Interviewer: What is the target?

Designer: DoxX from Bacillus, or possibly one domain of it. The site is a patch of strands and neighbouring loops, mixing hydrophobic and charged side chains. All structures and binding effects here are computed, not measured.

Interviewer: The target sequence is MNYKEKEFTLDLKEKIINIEQKLRNVSVQLLQKYAPLFVKKDMELFIELEKSKKDTFEIGYKSSILLAVTDAQGDMIDFYTIPIWECNRHFFGLPVSINLPGSKVMGELIDESEKDIQIELREHLEEFLELPD

The starting binder, an 84-residue minibinder, is SADLFGKVEGNDISVLVRFRDEDGEERQQTHTFKNVPLEQLDVVYEELKDFVRDVLKDHPEDLEAILEKLRAFIERVKERMENQ

Structure prediction before any mutation:
């Protein structure tokens, strides 16, 4: 779901924060469920909600769910992210960090249900369990 | 200390930066570009350098090493794309 800057209302901000909180709760539940399986393979699982900035409508704000797996030495084996909300300035279809003439501020919000996100996360967790150790 | 991991999946380019915050806890931040053609790779590289600089703004001691890891990763991506 895409939003223009004029649509950055308090109601939208509250919607985004509520989705972030629900998906943070999903991340905690899945981590508790799956972490022991990775320990058996001498790996460590991380499932975290990332936020790159404090303000939901700040340009460059990104929230996402990170799945990551490390080996016994702490070296990264693989990772996967599901973006929740991204607020960026766009120029010719690319996010840019500076205010160029003709650029526009756009937001993109995850439009999958919590149930569908849980299914997607579980599918990736099962793939990670098949990684060689 | 800090580290950087790159991943290419199809034409999607992802970078994860791992660092230790002021409280000593491990933190990770990621940045992803979807459907990156070869001719846009230089733009993506510049944006990823800005991402790394922002993530590591409080860790200047790590910045040069992590920017070099990014450079090496982008060079491998470029070679892969040129050989397709």
């Amino acid at each position: 779901m895409n939003y223009k800057e004029k649509e950055f209302t308090l109601d939208l901000k509250e919607k985004i924060i509520n989705i972030e909180q629900k998906l943070r709760n999903v991340s905690v539940q899945l981590l508790q469920k799956y972490a022991p399986l990775f320990v058996k393979k001498d790996m460590e699982l991380f499932i975290e909600l990332e936020k790159s900035k404090k303000d939901t409508f700040e340009i460059g704000y990104k929230s996402s769910i990170l799945l990551a797996v490390t080996d016994a030495q702490g070296d990264m084996i693989d990772f996967y992210t599901i973006p929740i909300w991204e607020c960026n300035r766009h120029f010719f279809g690319l996010p840019v960090s500076i205010n160029l003439p003709g650029s526009k501020v756009m937001g993109e919000l995850i439009d999958e249900s919590e149930k569908d996100i849980q299914i997607e996360l579980r599918e990736h967790l099962e793939e990670f369990l098949e990684l060689p150790d | 200390s800090a580290d950087l991991f790159g991943k290419v999946e199809g034409n999607d380019i992802s970078v994860l930066v791992r660092f230790r915050d002021e409280d000593g806890e491990e933190r990770q931040q990621t940045h992803t570009f979807k459907n990156v053609p070869l001719e846009q790779l230089d733009v993506v590289y510049e944006e990823l350098k800005d991402f790394v600089r922002d993530v590591l703004k409080d860790h200047p001691e790590d910045l040069e090493a992590i920017l070099e890891k990014l450079r090496a990763f982008i060079e491998r991506v470029k070679e892969r794309m040129e050989n397709q």

What does the binder replacement L63V do?

Designer: By the model, the mutant is about as likely to bind. Neither side chain at this second-helix position holds a target contact, so the start remains the working design.

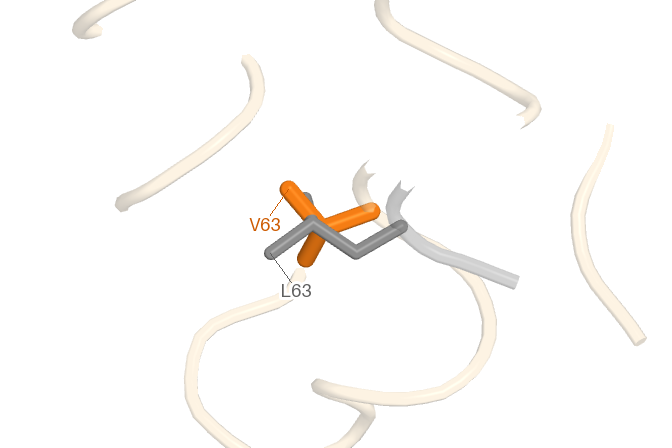
L63V has no target residue near enough to draw; close-ups show old side chains gray, new ones orange and target residues blue. These views use one predicted model apiece and draw its polar contacts as dashes; the discussion ignores those that don't recur across predictions.

Interviewer: And K7M+T30L+D54Q?

Designer: Predicted binding becomes less likely, with no reliable pose, so we drop it. The binder's K7 forms a salt bridge with target D78, hydrogen-bonds to the F79 backbone and lies against F79. Binder T30 hydrogen-bonds to target E50, and binder D54 pairs with target K53. The new side chains suit those polar roles poorly, but I can't separate their effects.

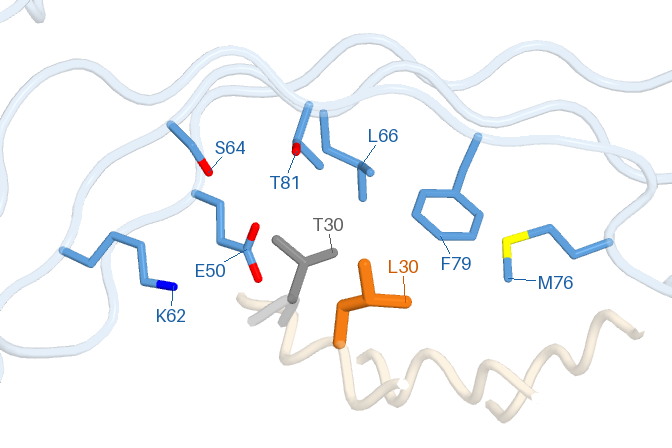
T30L beside target E50, K62, L66, F79 and T81.

Interviewer: What about F5I+K7Q+V43L?

Designer: This mutant is less likely to bind, by the model, and is discarded without a dependable pose. In the working design, F5 rests on target M76 and V43 on target L94. Both replacements stay hydrophobic, whereas glutamine at 7 cannot form a salt bridge, making it a plausible suspect.

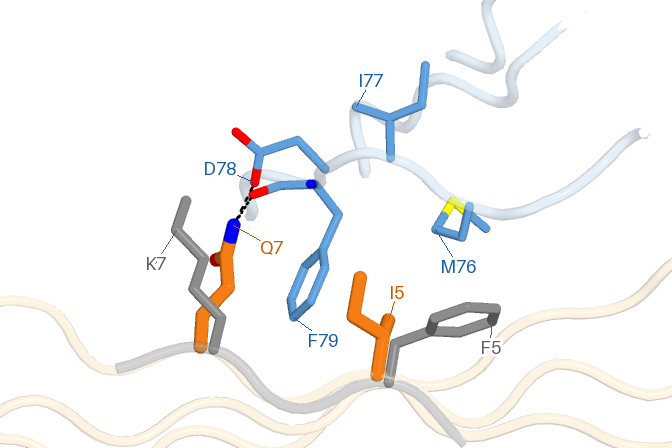
K7Q and F5I beside target M76, I77, D78 and F79.

Interviewer: How does I66V fare?

Designer: The predicted chance of binding hardly moves. This second-helix position has no lasting target contact before or after, and we keep isoleucine.

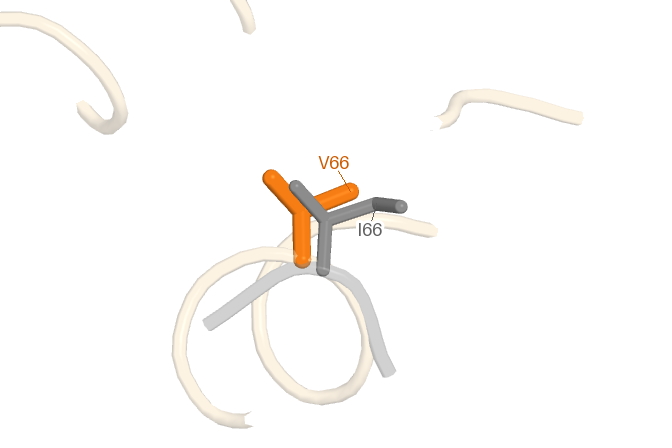
I66V, with no target residue near enough to draw.

Interviewer: And K78R?

Designer: The model finds it neither more nor less likely to bind. It preserves a positive charge on the second helix, and neither residue engages the target. Lysine stays.

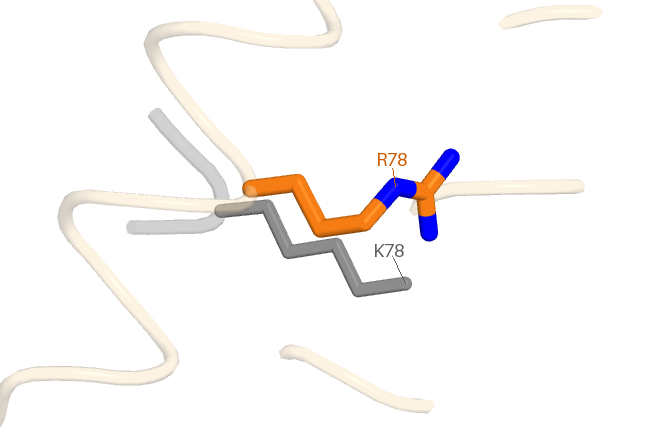
K78R, with no target residue near enough to draw.

Interviewer: What does Q28L do?

Designer: It makes binding more likely, by the model, and this becomes the working design. Glutamine on the binder's third strand touches target L66; leucine reaches F46 as well. A nonpolar side chain probably suits those hydrophobic neighbours better. Binder T30 also gains contact with target L66, and binder E47 with target S97.

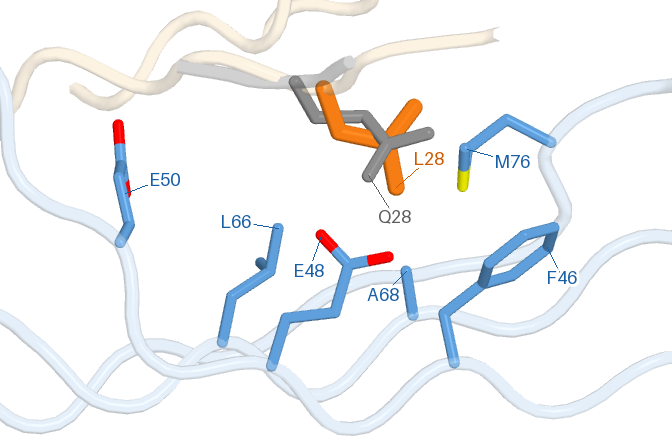
Q28L among target F46, E48, E50, L66, A68 and M76.

Interviewer: How about K34F?

Designer: The modelled likelihood of binding is essentially unchanged. Phenylalanine in this binder loop settles against target P83, where lysine has no stable contact. An added contact evidently needn't help, and we leave it out.

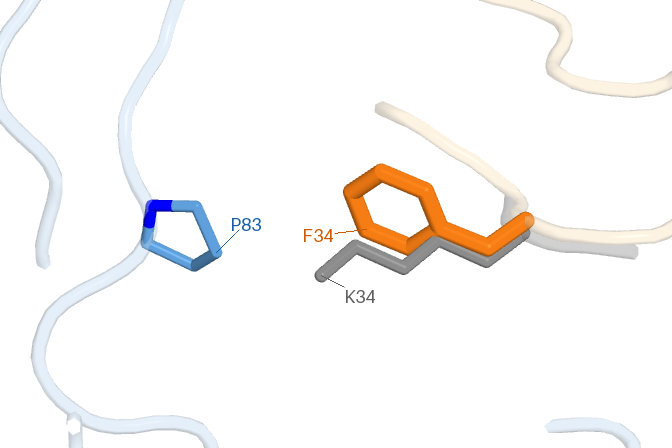
K34F beside target P83.

Interviewer: And K7V+L16M+L28Y?

Designer: That is less likely to bind, by the model, and yields no trustworthy pose, so the working design stands. Valine cannot pair with target D78. Methionine replaces a second-strand leucine lying on target L66, M76 and F79, while tyrosine may crowd target F46 and L66. Any of them could contribute.

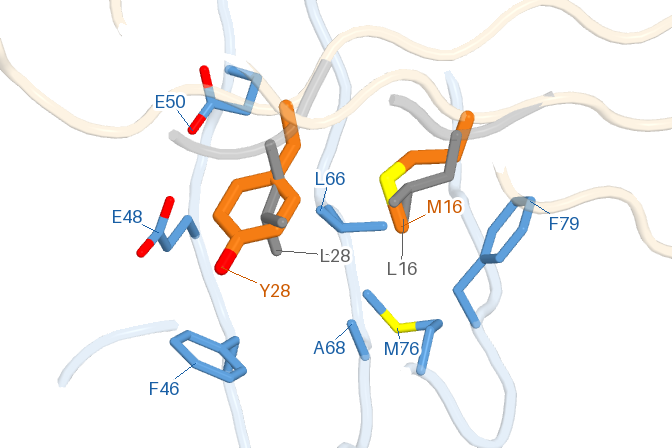
L28Y and L16M near target F46, L66, A68, M76 and F79.

Interviewer: What happens with F5L?

Designer: The model rates it more likely to bind, and we carry it forward. Phenylalanine on the first strand contacts target M76 and F79; leucine keeps those and adds I77 and D78, perhaps fitting the target strand more closely. Binder R18 also meets target M76, although binder D3 now lies near the like-charged target D75.

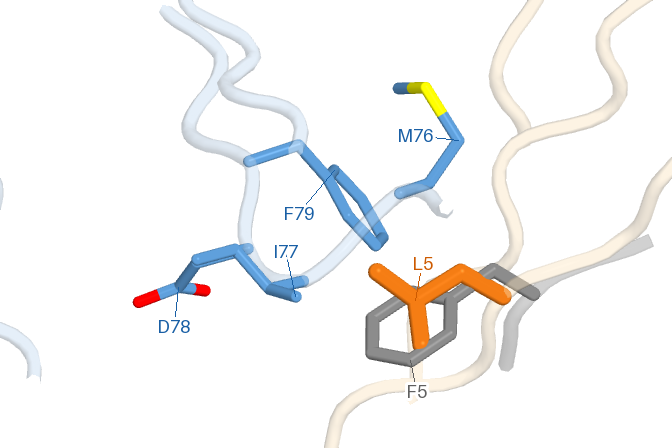
F5L beside target M76, I77, D78 and F79.

Interviewer: And T30E?

Designer: Binding is less likely, by the model, so threonine stays. Glutamate on the third strand gains a salt bridge to target K62, but loses the side-chain hydrogen bond to target E50 and puts a negative charge beside it. That repulsion may outweigh the gain. Position 30 also loses target L66, and binder L5 loses target I77 and D78.

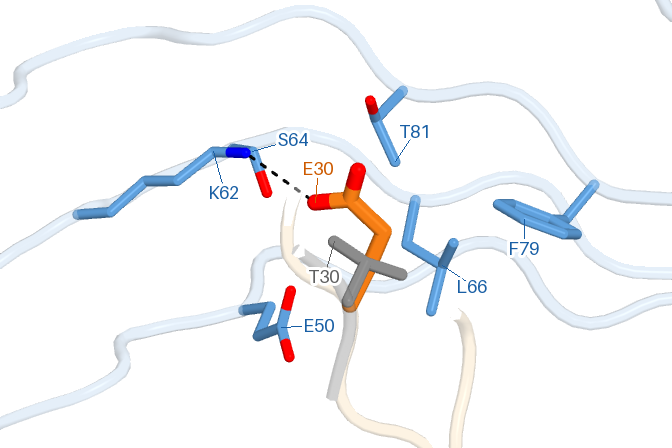
T30E among target E50, K62, S64, L66, F79 and T81.

Interviewer: What about K7H+L28T+Q29E?

Designer: The mutant is far less likely to bind, by the model, with no credible pose, and we reject it. Histidine is a poor substitute for lysine opposite target D78, and threonine offers target F46 and L66 less hydrophobic surface. Binder Q29 only grazes target E50 and K51. The individual effects are unresolved.

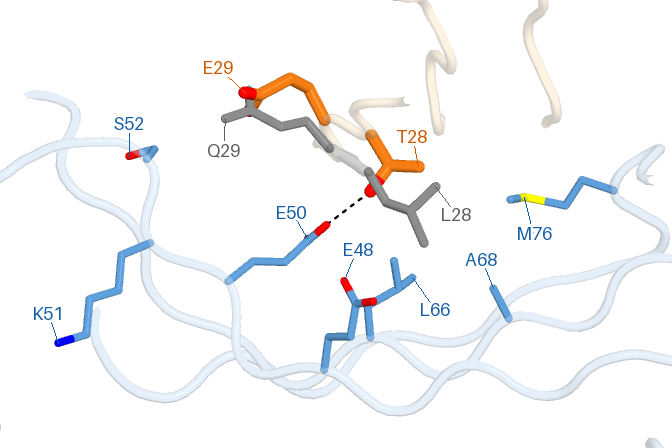
L28T and Q29E near target E48, E50, K51, L66 and M76.

Interviewer: How does D12N+T32S+D50E fare?

Designer: It comes out more likely to bind in the model and becomes the working design. Binder positions 12 and 50 have no persistent target contact on either side of the change, and 32 merely brushes target K62 and T81 throughout. The contacts don't explain the gain.

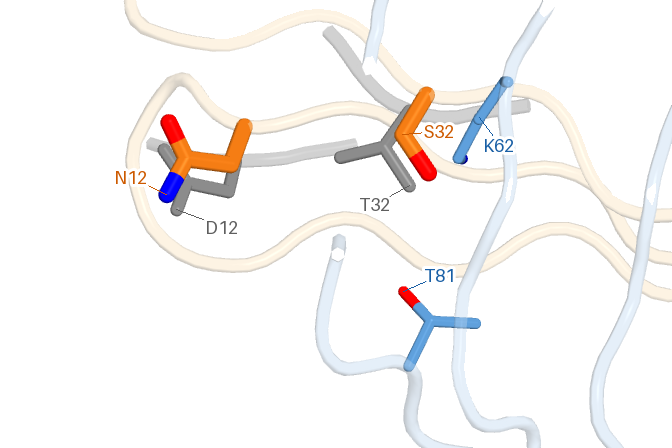
T32S and D12N, with target K62 and T81.

Interviewer: And L28V+T30R+S32D?

Designer: Predicted binding is much less likely, and no convincing pose emerges, so none is kept. All lie on the third strand. Valine shortens the reach toward target F46 and L66, arginine is bulky where threonine nestles among target E50, L66, F79 and T81, and aspartate adds charge at the margin. I can't single one out.

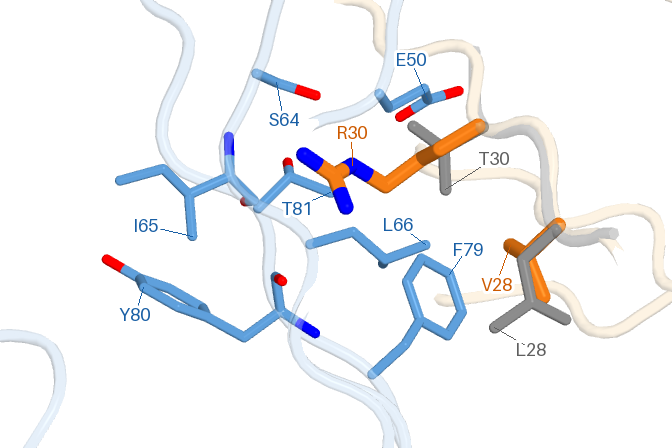
T30R and L28V, laid onto the earlier design's pose, near target E50, L66, F79 and T81.

Interviewer: What does L5V+S14I+R18V do?

Designer: By the model, it leaves the binder far less likely to bind, and we set it aside. Valine at 5 loses target I77 and D78, while isoleucine at 14 touches target F79 as serine does. Valine at 18 loses the hydrogen bond to the target's G74 backbone and scarcely reaches M76. Binder T30 also loses target L66 and F79. A new salt bridge from binder K34 to target E108 apparently doesn't compensate.

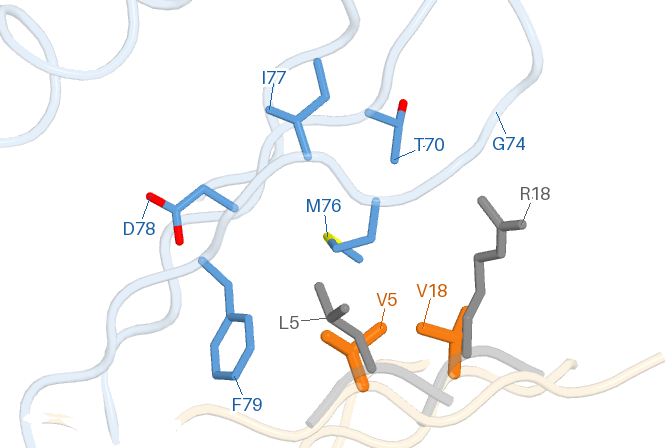
L5V and R18V near target G74, M76, I77, D78 and F79.

Interviewer: And R18Q+T30S+A72E?

Designer: This one is more likely to bind, by the model, and takes over as the working design. Glutamine preserves arginine's contacts with target G74 and M76, so that role seems not to need a charge. Serine keeps the hydrogen bonds to target E50 but gives up threonine's packing. Position 72 makes no steady contact. Binder L5 loses target I77, binder L28 loses target L66, and binder E26 approaches the like-charged target E44, so contacts don't account for the improvement.

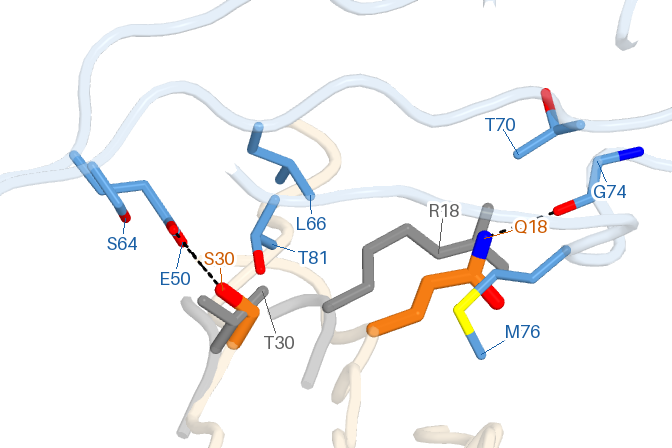
T30S and R18Q near target E50, L66, G74, M76 and T81.

Interviewer: How about L5S+E9K+L16F?

Designer: The modelled chance of binding falls sharply and the pose becomes uncertain, so we drop it. Serine removes hydrophobic cover from target M76 and F79, and phenylalanine may be too large where leucine meets target L66, M76 and F79. Binder E9 only skims target Y80, so I suspect the leucine replacements, though neither is isolated.

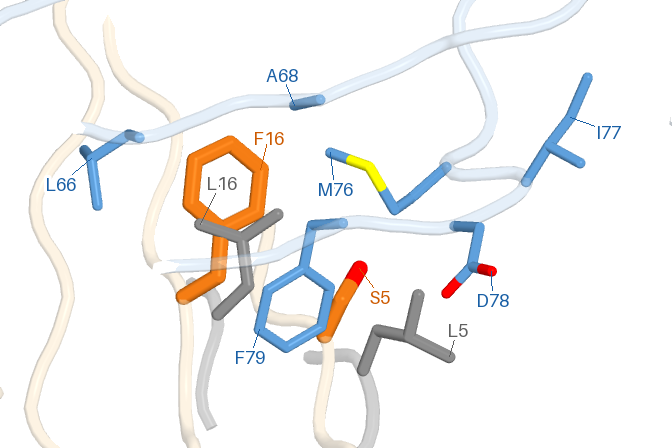
L16F and L5S near target L66, A68, M76 and F79.

Interviewer: And L5Y+S30T+H31A?

Designer: It is less likely to bind, by the model, and isn't adopted. Tyrosine hydrogen-bonds to the target's M76 backbone but loses F79, and binder D3 and Q18 lose their contact with M76. Threonine restores packing against target L66, F79 and T81, while position 31 stays marginal to target K62. Disruption around M76 may be the cost.

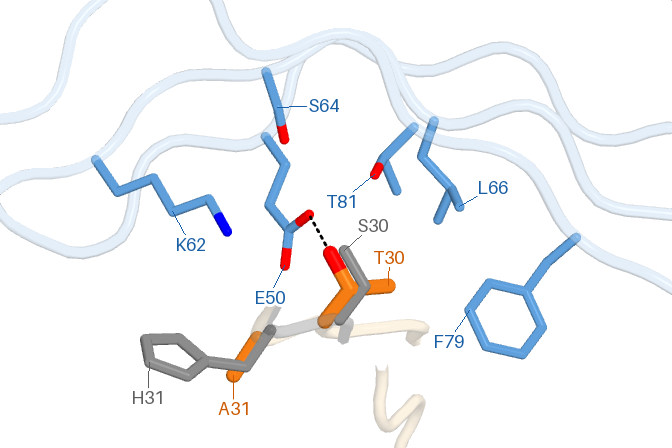
S30T and H31A near target E50, K62, L66, F79 and T81.

Interviewer: Which design is best overall?

Designer: The one carrying F5L+D12N+R18Q+Q28L+T30S+T32S+D50E+A72E. By the model, it is far more likely to bind than the start, with a confident interface.

Its sequence is SADLLGKVEGNNISVLVQFRDEDGEERLQSHSFKNVPLEQLDVVYEELKEFVRDVLKDHPEDLEAILEKLREFIERVKERMENQ

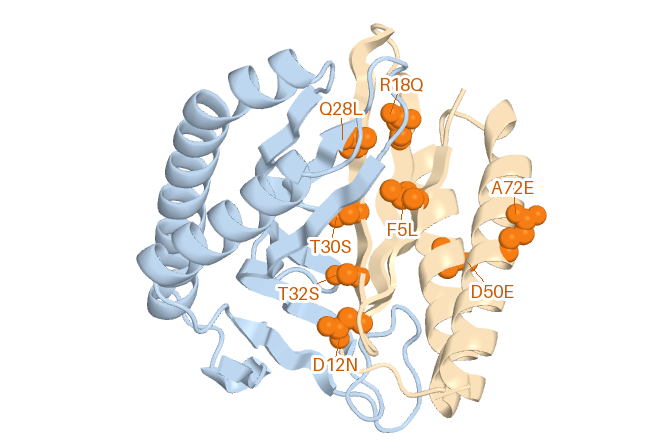
The final complex, with target pale blue, binder pale orange and side chains that differ from the start as orange spheres.

Interviewer: So what does this target want from a binder?

Designer: The predictions favor leucines at binder positions 5, 16 and 28, covering the target's hydrophobic F46, L66, M76 and F79. Single replacements support 5 and 28; the case for 16 is indirect. They favor lysine at 7, opposite target D78: every mutant replacing it loses a reliable pose, though always alongside other changes.

Position 18 appears to suit a hydrogen-bond donor long enough to reach the target's G74 backbone, and position 30 a small hydroxyl side chain for target E50. Binder F33, Q40, V43, V44 and E47 hold the target loop around L94 to S97 through nonpolar contacts and hydrogen bonds, though that region is little explored.

The predictions argue against a negative charge facing target E50 and, more tentatively, against shrinking those leucines or making them aromatic. Conservative replacements away from the interface mostly change little, and an extra contact alone doesn't ensure better predicted binding.